A phenylalanine in a surface loop, close to a pair of leucines on a neighbouring strand, gives this site its greasy character. It belongs to our target, a thioredoxin-like fold domain-containing protein from an Acidobacteriota bacterium, and our binder is a nanobody of 125 residues. Every structure and every change in binding you will meet here is computed, and none is measured.

Here is the target: MDAEVYPQQYVANFISEHFVPVKIHIKERPQDFGRFKAEWTPTLILAEPDGTERHRLVGYLPAEDFLAQIELGLAKAAFGRLQFEQARAAFQAVADKYLQTDAAPEAVYWAAVSGYKATSNPEFLKKGGSLLRDKWPNGEWAKKSSVWVS

And here is the starting nanobody: QVQLVETGGGLVQAGGSLRLSCAASGRTSSSYARAWFRQAPGTEREFVALINLNGKTYYADSVKGRFVISRDNDKNMAYLQMNSLKSEDTAIYYCGAPRVTILVGGYPLLPIDYWGQGTQVTVSS

The two are predicted to dock like this:
């Protein structure tokens, strides 16, 4: 059965450019409760080869937001490996490419933390906090970074 | 920097078995997962099997129950035991070393940083 998930055509195109895709053949049984929930509200789990989880997303997102979450997860993996300049650049790229997504303010936050951890320069935190306050003032990440802006 | 070399391909009759090997070398290669992919002429490269450092495995539906992926971390080797081979298994098989494992709805999406050169498997009827 050659079934494709219709709302993921844009995601499939992106994945083909950046990953080796796994072709999904859906043979649904009525009692396979987990498979229906995964298709309807997909769970994204990004992990290291040793099983360490770096990023998780539960629930449906439109294609652009979903791609932003994949790239956010890759940046978090670099951060978790203590590759802070690599992480900073990756988070900055997410913020730049996906500005209109919820991933963007989170990426700004972690880019600031990454820059600080890479250089010990607190200006990274101040600039990130100011940007979050200015662009997403009522959001979670502006609140979390509020102590960086005096 | 990881280098990967596949061996063990060849011609085999339908219903037969074949074992592919993937030798890895280079610094940090031991911290990567190992995956097998395949590509038939005129098709996109497709996922076959994945094994993580903790021994957890994932298989494409088309090979589940017939193929077994394994690894020997001391020798920096990965293997693909292919049983009950079918003509549709004819392809070039590539070893890959993903840095992370991404599961979406339980299906793996693998950003592959390093590839081998591939080894041909031909299954005759």
């Amino acid at each position: 059965m050659d079934a494709e998930v219709y709302p993921q055509q844009y995601v499939a195109n992106f994945i083909s450019e950046h990953f080796v895709p796994v072709k999904i053949h859906i043979k649904e049984r009525p009692q396979d409760f987990g498979r229906f929930k995964a298709e309807w509200t997909p769970t994204l789990i990004l992990a290291e080869p040793d099983g360490t989880e770096r990023h998780r997303l539960v629930g449906y997102l439109p294609a652009e937001d979903f791609l932003a979450q994949i790239e956010l997860g890759l940046a978090k993996a670099a951060f978790g490996r203590l590759q802070f300049e690599q992480a900073r650049a990756a988070f900055q790229a997410v913020a730049d490419k996906y500005l209109q997504t919820d991933a963007a303010p989170e990426a700004v936050y972690w880019a600031a933390v990454s820059g600080y951890k890479a250089t010990s320069n607190p200006e990274f935190l101040k600039k990130g906090g100011s940007l979050l306050r200015d662009k997403w003032p009522n959001g979670e990440w502006a609140k979390k970074s509020s102590v960086w802006v005096s | 920097q990881v280098q990967l070399v596949e061996t063990g391909g060849g011609l085999v009759q339908a219903g037969g078995s074949l074992r592919l090997s993937c030798a890895a070398s280079g610094r940090t290669s031991s911290s990567y997962a190992r995956a097998w992919f395949r590509q038939a002429p005129g098709t996109e490269r497709e996922f076959v099997a994945l094994i993580n450092l903790n021994g957890k495995t994932y298989y494409a539906d088309s090979v589940k129950g017939r193929f077994v992926i394994s690894r020997d971390n001391d020798k920096n080797m990965a293997y693909l035991q292919m049983n009950s081979l079918k003509s549709e298994d004819t392809a070039i098989y590539y070893c890959g070393a993903p840095r992370v494992t991404i599961l979406v709805g339980g299906y793996p999406l693998l950003p592959i940083d390093y590839w081998g050169q591939g080894t041909q498997v031909t299954v005759s009827s």

We number straight along each chain, without an antibody scheme. The nanobody's CDR3 lies along the target strand running from L44 to A47 and reaches that phenylalanine, F19. CDR1 and CDR2 meet target P49, while the framework covers target V20 and V22. Each mutant is built on the current lead and compared with it, beginning with this design.

## Positions 102 and 105

We begin in CDR3 with I102K/G105A. I102 rests against target F19, L44 and L46, and G105 shares a backbone hydrogen bond with target T43. The I102K/G105A mutation is predicted to compromise affinity severely. The mutant has no reliable docked structure. Burying lysine's charge among hydrophobic residues is a plausible cause, though the alanine may contribute.

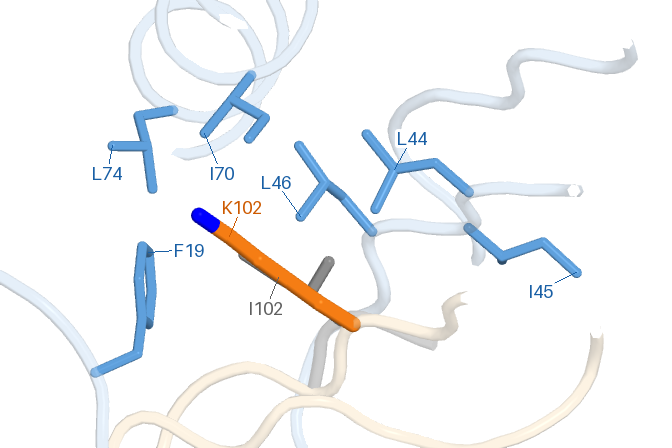
I102K beside target F19, L44 and L46, with the old side chain gray, the new one orange and target residues blue. Each close-up shows one of several predicted models, with close polar atoms joined by dashes; the text follows the consensus of the predictions, so the two can differ.

## Positions 52, 101 and 102

Now take N52Q/T101W/I102R. N52 in CDR2 touches target P49, T101 bonds to the backbone of target A47, and I102 occupies the hydrophobic patch. If these substitutions are applied, binding is expected to fall steeply. Again the complex cannot be modelled with confidence. Arginine probably suits the patch as poorly as lysine, but we cannot separate it from its companions.

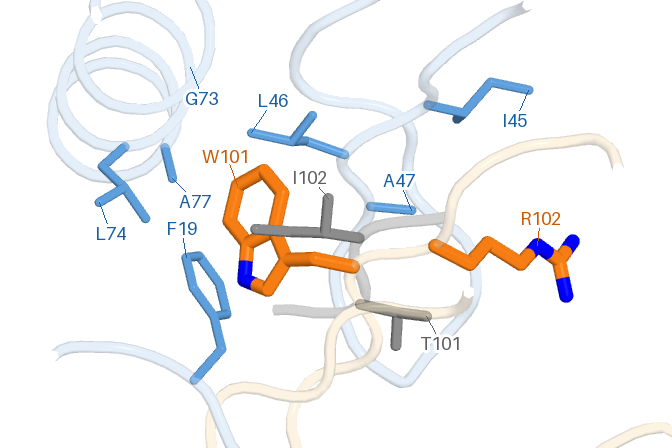
T101W and I102R near target F19, L46 and A47.

## Position 53

L53F changes a CDR2 leucine that lies against target P49 and D50 and bonds to the backbone of P49. Predicted binding after L53F: greatly reduced. This single substitution leaves no trustworthy placement, so perhaps a rigid ring fits this loop less easily than leucine does.

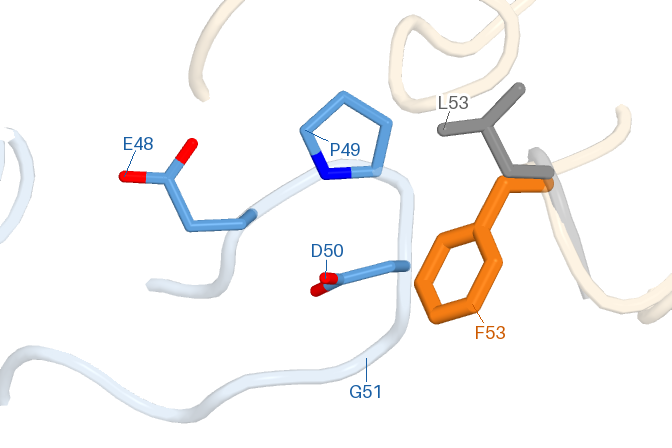
L53F, laid onto the earlier design's pose, beside target P49 and D50.

## Position 106

With G106N we alter a CDR3 glycine that has no steady partner on the target. It would seem that G106N leaves predicted affinity about where it was. The asparagine only grazes target E39. In the framework, W115 gains target P21 while F37 and R45 lose target V20. We keep the starting design.

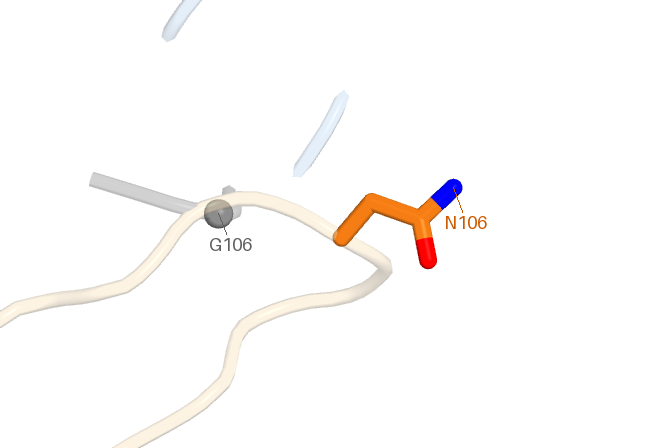
G106N, with no target residue close enough to be drawn.

## Position 108

Next comes P108L, at a CDR3 proline that just brushes target V22. The P108L mutation boosts predicted affinity, and this mutant becomes the current lead. L108 forms a backbone hydrogen bond with V22, N-terminal neighbour G106 forms one with target I24, and Y107 meets target K23. Some contacts go, including the bond from G105 to target T43. Proline has no amide hydrogen to donate, so replacing it probably lets the loop pair with this target strand.

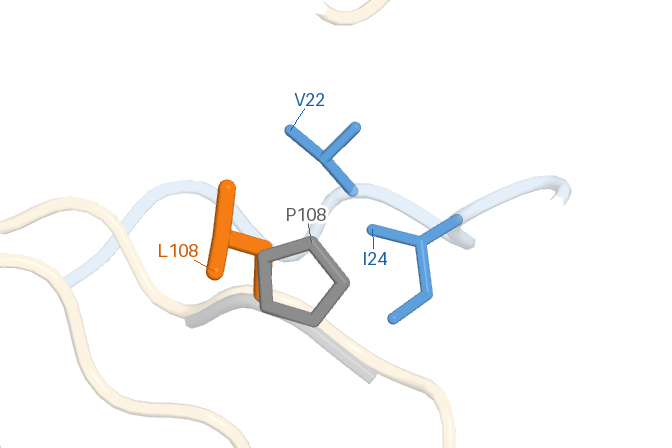
P108L alongside target V22 and I24.

## Positions 104, 108 and 110

Consider V104I/L108Y/L110M. V104 touches target L44 and F66, L108 bonds to target V22, and L110 bonds to the backbone of target V20 while leaning on V22. If we apply all three, predicted binding goes far down. No convincing complex emerges. The added bulk or length may crowd the loop, but we cannot say where.

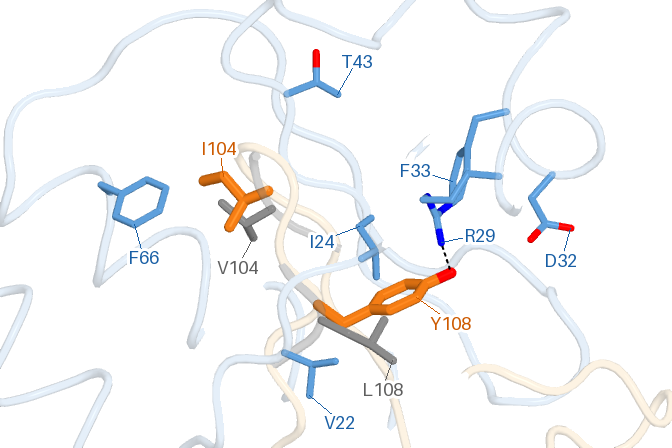
L108Y and V104I among target V22, I24, T43 and F66.

## Positions 100 and 108

V100S/L108I replaces a valine resting on target L46 and the leucine paired with target V22. Modelled binding after V100S/L108I: sharply reduced. Yet S100 still touches L46, and I108 keeps the backbone bond and picks up target I24, which the binder's L103 loses. These contacts hardly explain the drop, although a polar serine may be poor cover for L46.

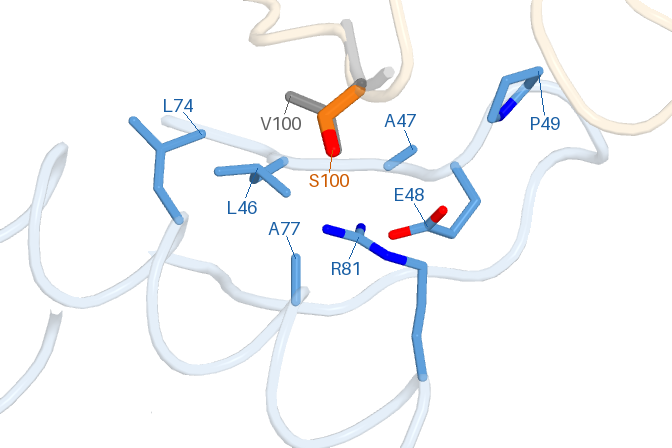
V100S near target L46, L74 and A77.

## Positions 31, 108 and 110

In S31D/L108G/L110G, we change a CDR1 serine that skims target P49 and both leucines bonded to target V22 and V20. It would seem that this leaves predicted affinity much lower. The binder finds no dependable position. Glycines can still make backbone bonds, but they remove hydrophobic cover and probably loosen the loop. The aspartate's share is unknown.

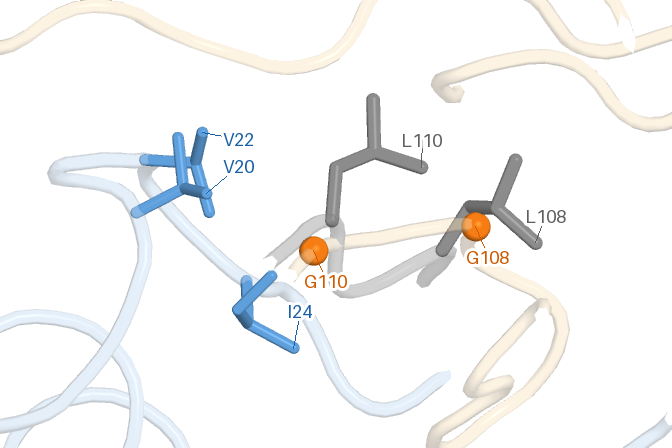
L110G and L108G opposite target V20, V22 and I24.

## Positions 102, 108 and 110

I102W/L108Y/L110I alters the isoleucine on target F19, L44 and L46, along with the same two strand-pairing leucines. This mutation is expected to compromise affinity heavily. We get no credible structure to inspect, and can only suspect that the large rings cause crowding.

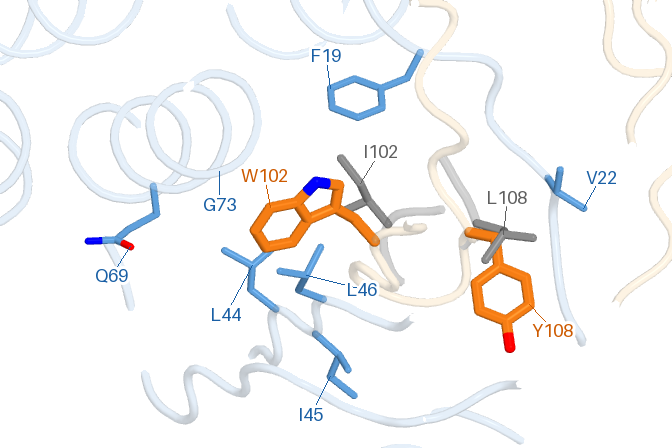
I102W and L108Y near target F19, V22, L44 and L46.

## Positions 53 and 111

Now for L53G/P111L. L53 covers target P49 and D50, and P111 sits against target F19. If this pair is applied, binding is predicted to go down. L111 still touches F19, and G53 keeps its backbone bond but gives up the side-chain contacts. N52 also leaves P49. That thinner coverage may outweigh new contacts from R99 to target R81 and V100 to target L74.

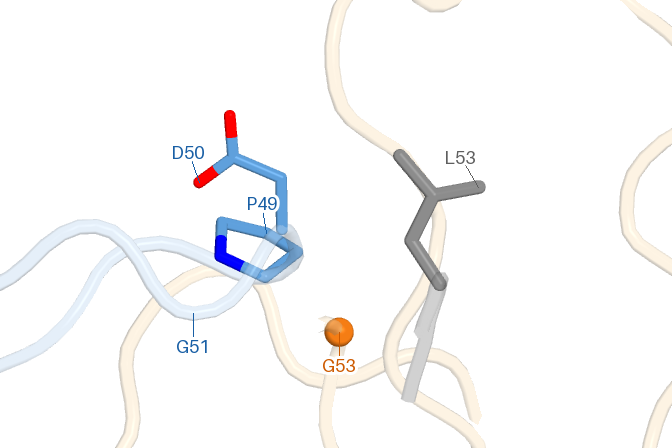
L53G beside target P49, D50 and G51.

## Position 53 again

L53Y replaces the same leucine, which both bonds to and covers target P49. Computed binding after L53Y: reduced. The tyrosine touches target D50 but loses P49, as does N52, despite contacts gained in CDR3. Set beside phenylalanine and glycine, this suggests that the loop prefers a medium aliphatic side chain.

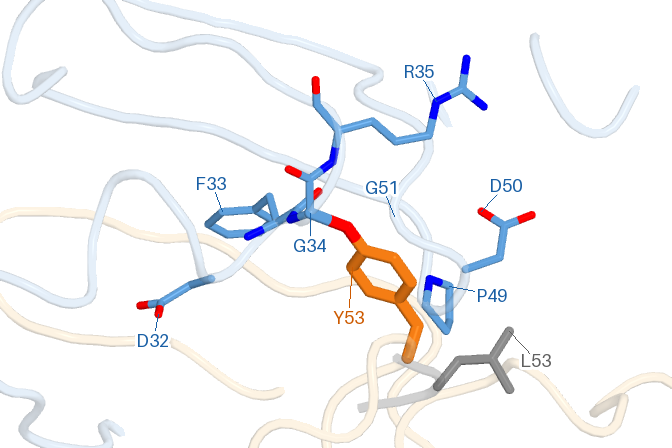
L53Y, with the old binder laid onto the new pose, near target F33, P49 and D50.

## Positions 103 and 111

We turn to L103Y/P111N. L103 touches target I24 and bonds to the backbone of target I45, while P111 lies on target F19. It would seem that L103Y/P111N leaves predicted affinity higher, so this is now the current lead. Y103 keeps the bond and lays its side chain against I45. N111 stays on F19 and adds a hydrogen bond to the backbone of target H18. Elsewhere R99 gains target P49 and V104 loses target F66. Either substitution, or both, could supply the benefit.

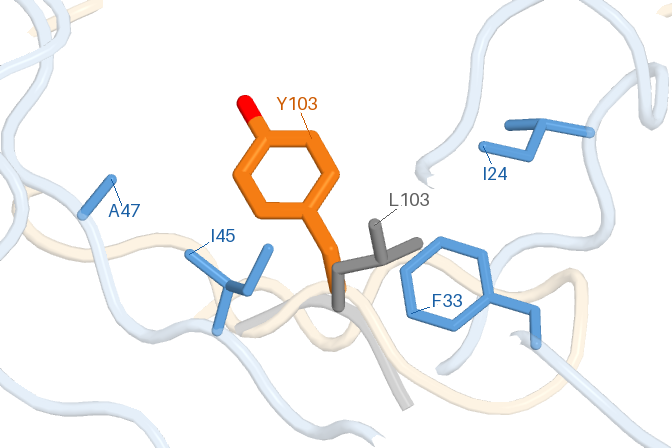
L103Y among target I24, F33 and I45.

## Position 100

V100Y enlarges a valine that now touches target L46 and L74. The V100Y mutation is predicted to compromise affinity badly. Tyrosine keeps both partners and reaches target E48 and A77, while V104 regains target F66 and R99 loses target P49. So more contact need not help. The ring may be too large for this space beside the helix.

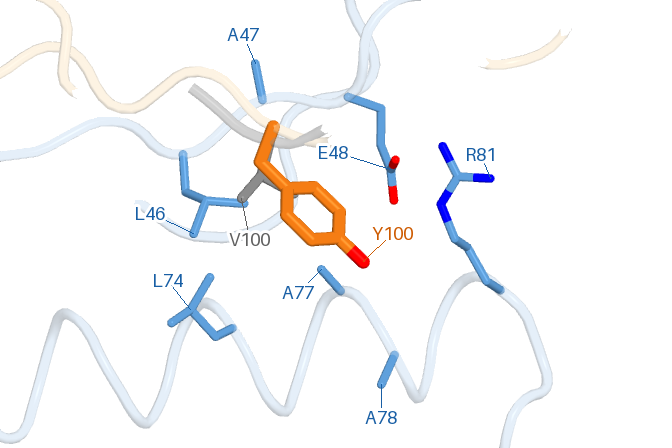
V100Y among target L46, E48, L74 and A77.

## Positions 101 to 103

T101I/I102Q/Y103H changes three consecutive residues. T101 and Y103 bond to the backbones of target A47 and I45, and I102 contacts target F19, L44, L46 and I70. If all three are applied, expected binding plummets. The model offers no firm arrangement. A polar glutamine in the greasy patch is one suspect, though it is not tested alone.

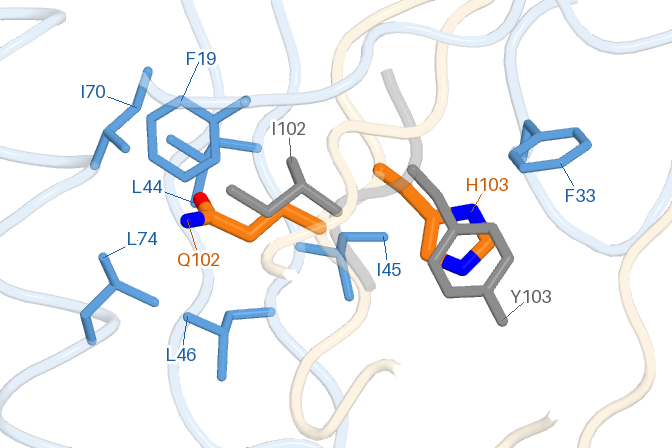
I102Q and Y103H near target F19, I45 and L46.

## Positions 34 and 110

In R34M/L110I, the CDR1 arginine has no lasting target contact, and the leucine bonds to target V20 and touches V22. Predicted binding after R34M/L110I: reduced. M34 also stays clear of the target, I110 keeps the leucine's contacts, and R99 loses target P49. The contacts give no clear explanation.

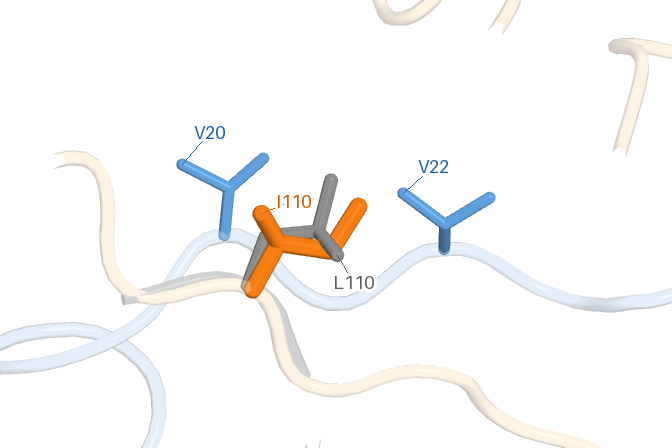
L110I beside target V20 and V22.

## Positions 100, 103 and 105

Take V100L/Y103E/G105D. V100 touches target L46 and L74, Y103 lies along target I45, and G105 has no steady partner. It would seem that these leave computed affinity lower. L100 trades L74 for target E48 and A77. E103 keeps its backbone bond but shifts its side chain to target I24, and D105 merely grazes target P42 and T43. Putting a charge where the ring covers I45 may be part of the cost.

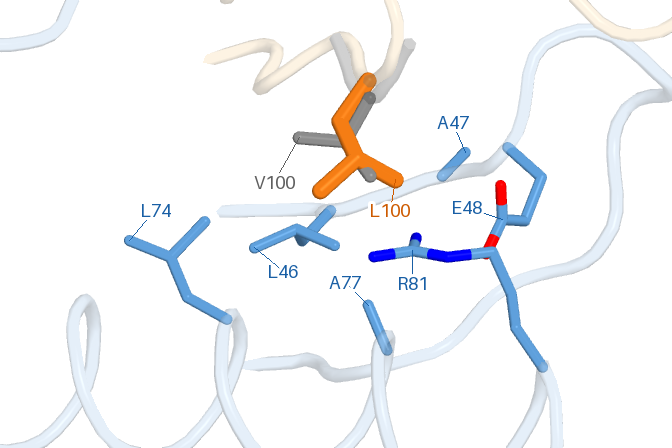
V100L near target L46, E48, L74 and A77.

## Positions 33, 106 and 110

Here is A33N/G106N/L110I. A33 in CDR1 touches target P49, G106 bonds to the backbone of target I24, and L110 meets target V20 and V22. This mutation boosts modelled affinity and gives us a new current lead. All three positions keep their contacts. Elsewhere, N54 bonds to the backbone of target D50, Y58 reaches target E28 and Y103 reaches target P30, while N52 and R99 lose P49 and L109 loses target I15. A slight reseating of the binder may be responsible, but no single substitution can claim the credit.

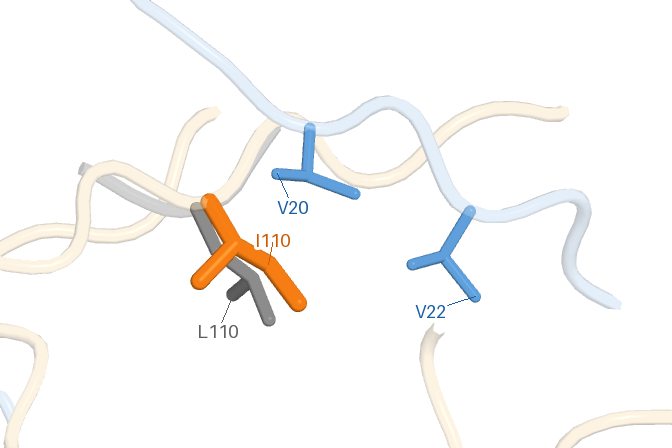
L110I against target V20 and V22.

## Positions 102, 107 and 110

Now I102F/Y107A/I110V. I102 fills the patch at target F19, L44 and L46, Y107 spans target M1, D2, P21 and K23, and I110 meets target V20 and V22. If these are applied, binding is predicted to drop a long way. F102 extends to target I70 and L74, but A107 loses the tyrosine's partners, and V110 keeps its bond while losing V22. Y58 and Y103 give up their recent gains. Lost hydrophobic cover is a likely cause, and the phenylalanine may add strain.

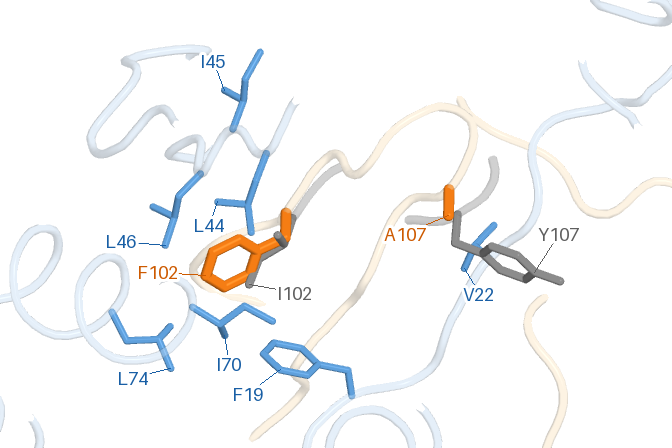
I102F and Y107A near target F19, V22, L44 and L46.

## What this target wants

Our best design carries A33N/L103Y/G106N/P108L/L110I/P111N. It has a confidently modelled interface and is predicted to bind far better than the start.

Its sequence is: QVQLVETGGGLVQAGGSLRLSCAASGRTSSSYNRAWFRQAPGTEREFVALINLNGKTYYADSVKGRFVISRDNDKNMAYLQMNSLKSEDTAIYYCGAPRVTIYVGNYLLINIDYWGQGTQVTVSS

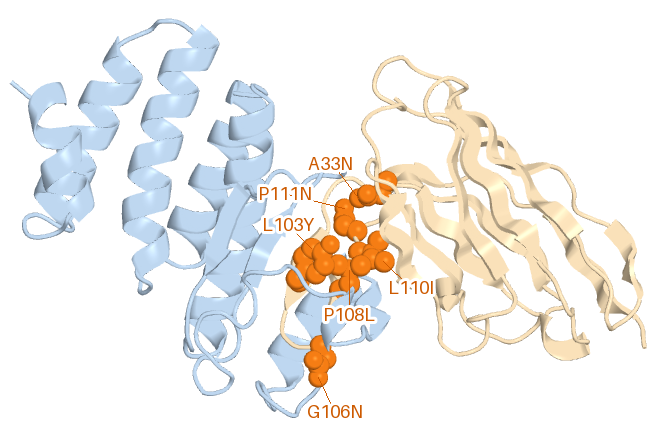
The whole final complex, with the target pale blue, the binder pale orange and side chains that differ from the start as orange spheres.

The predictions favor a CDR3 that pairs its backbone with two target strands. Binder positions 101 and 103 bond to target A47 and I45, and positions 106, 108 and 110 bond to target I24, V22 and V20. Leucine in place of proline at 108 is the one gain traced to a single substitution.

For the binder's side chains, they favor compact hydrophobic residues at 100 and 102, over target F19, L44 and L46, and leucine at 53, over target P49. Tyrosines at 103 and 107 supply broad cover, leucine or isoleucine at 110 covers target V22, and asparagine at 111 reaches the backbone of target H18, although these are only tested in combination.

The predictions argue against aromatic rings at 53 and 100, and, less directly, against charged or polar residues at 102 and glycines at 108 and 110. This surface appears to reward backbone pairing and a close fit more than extra bulk.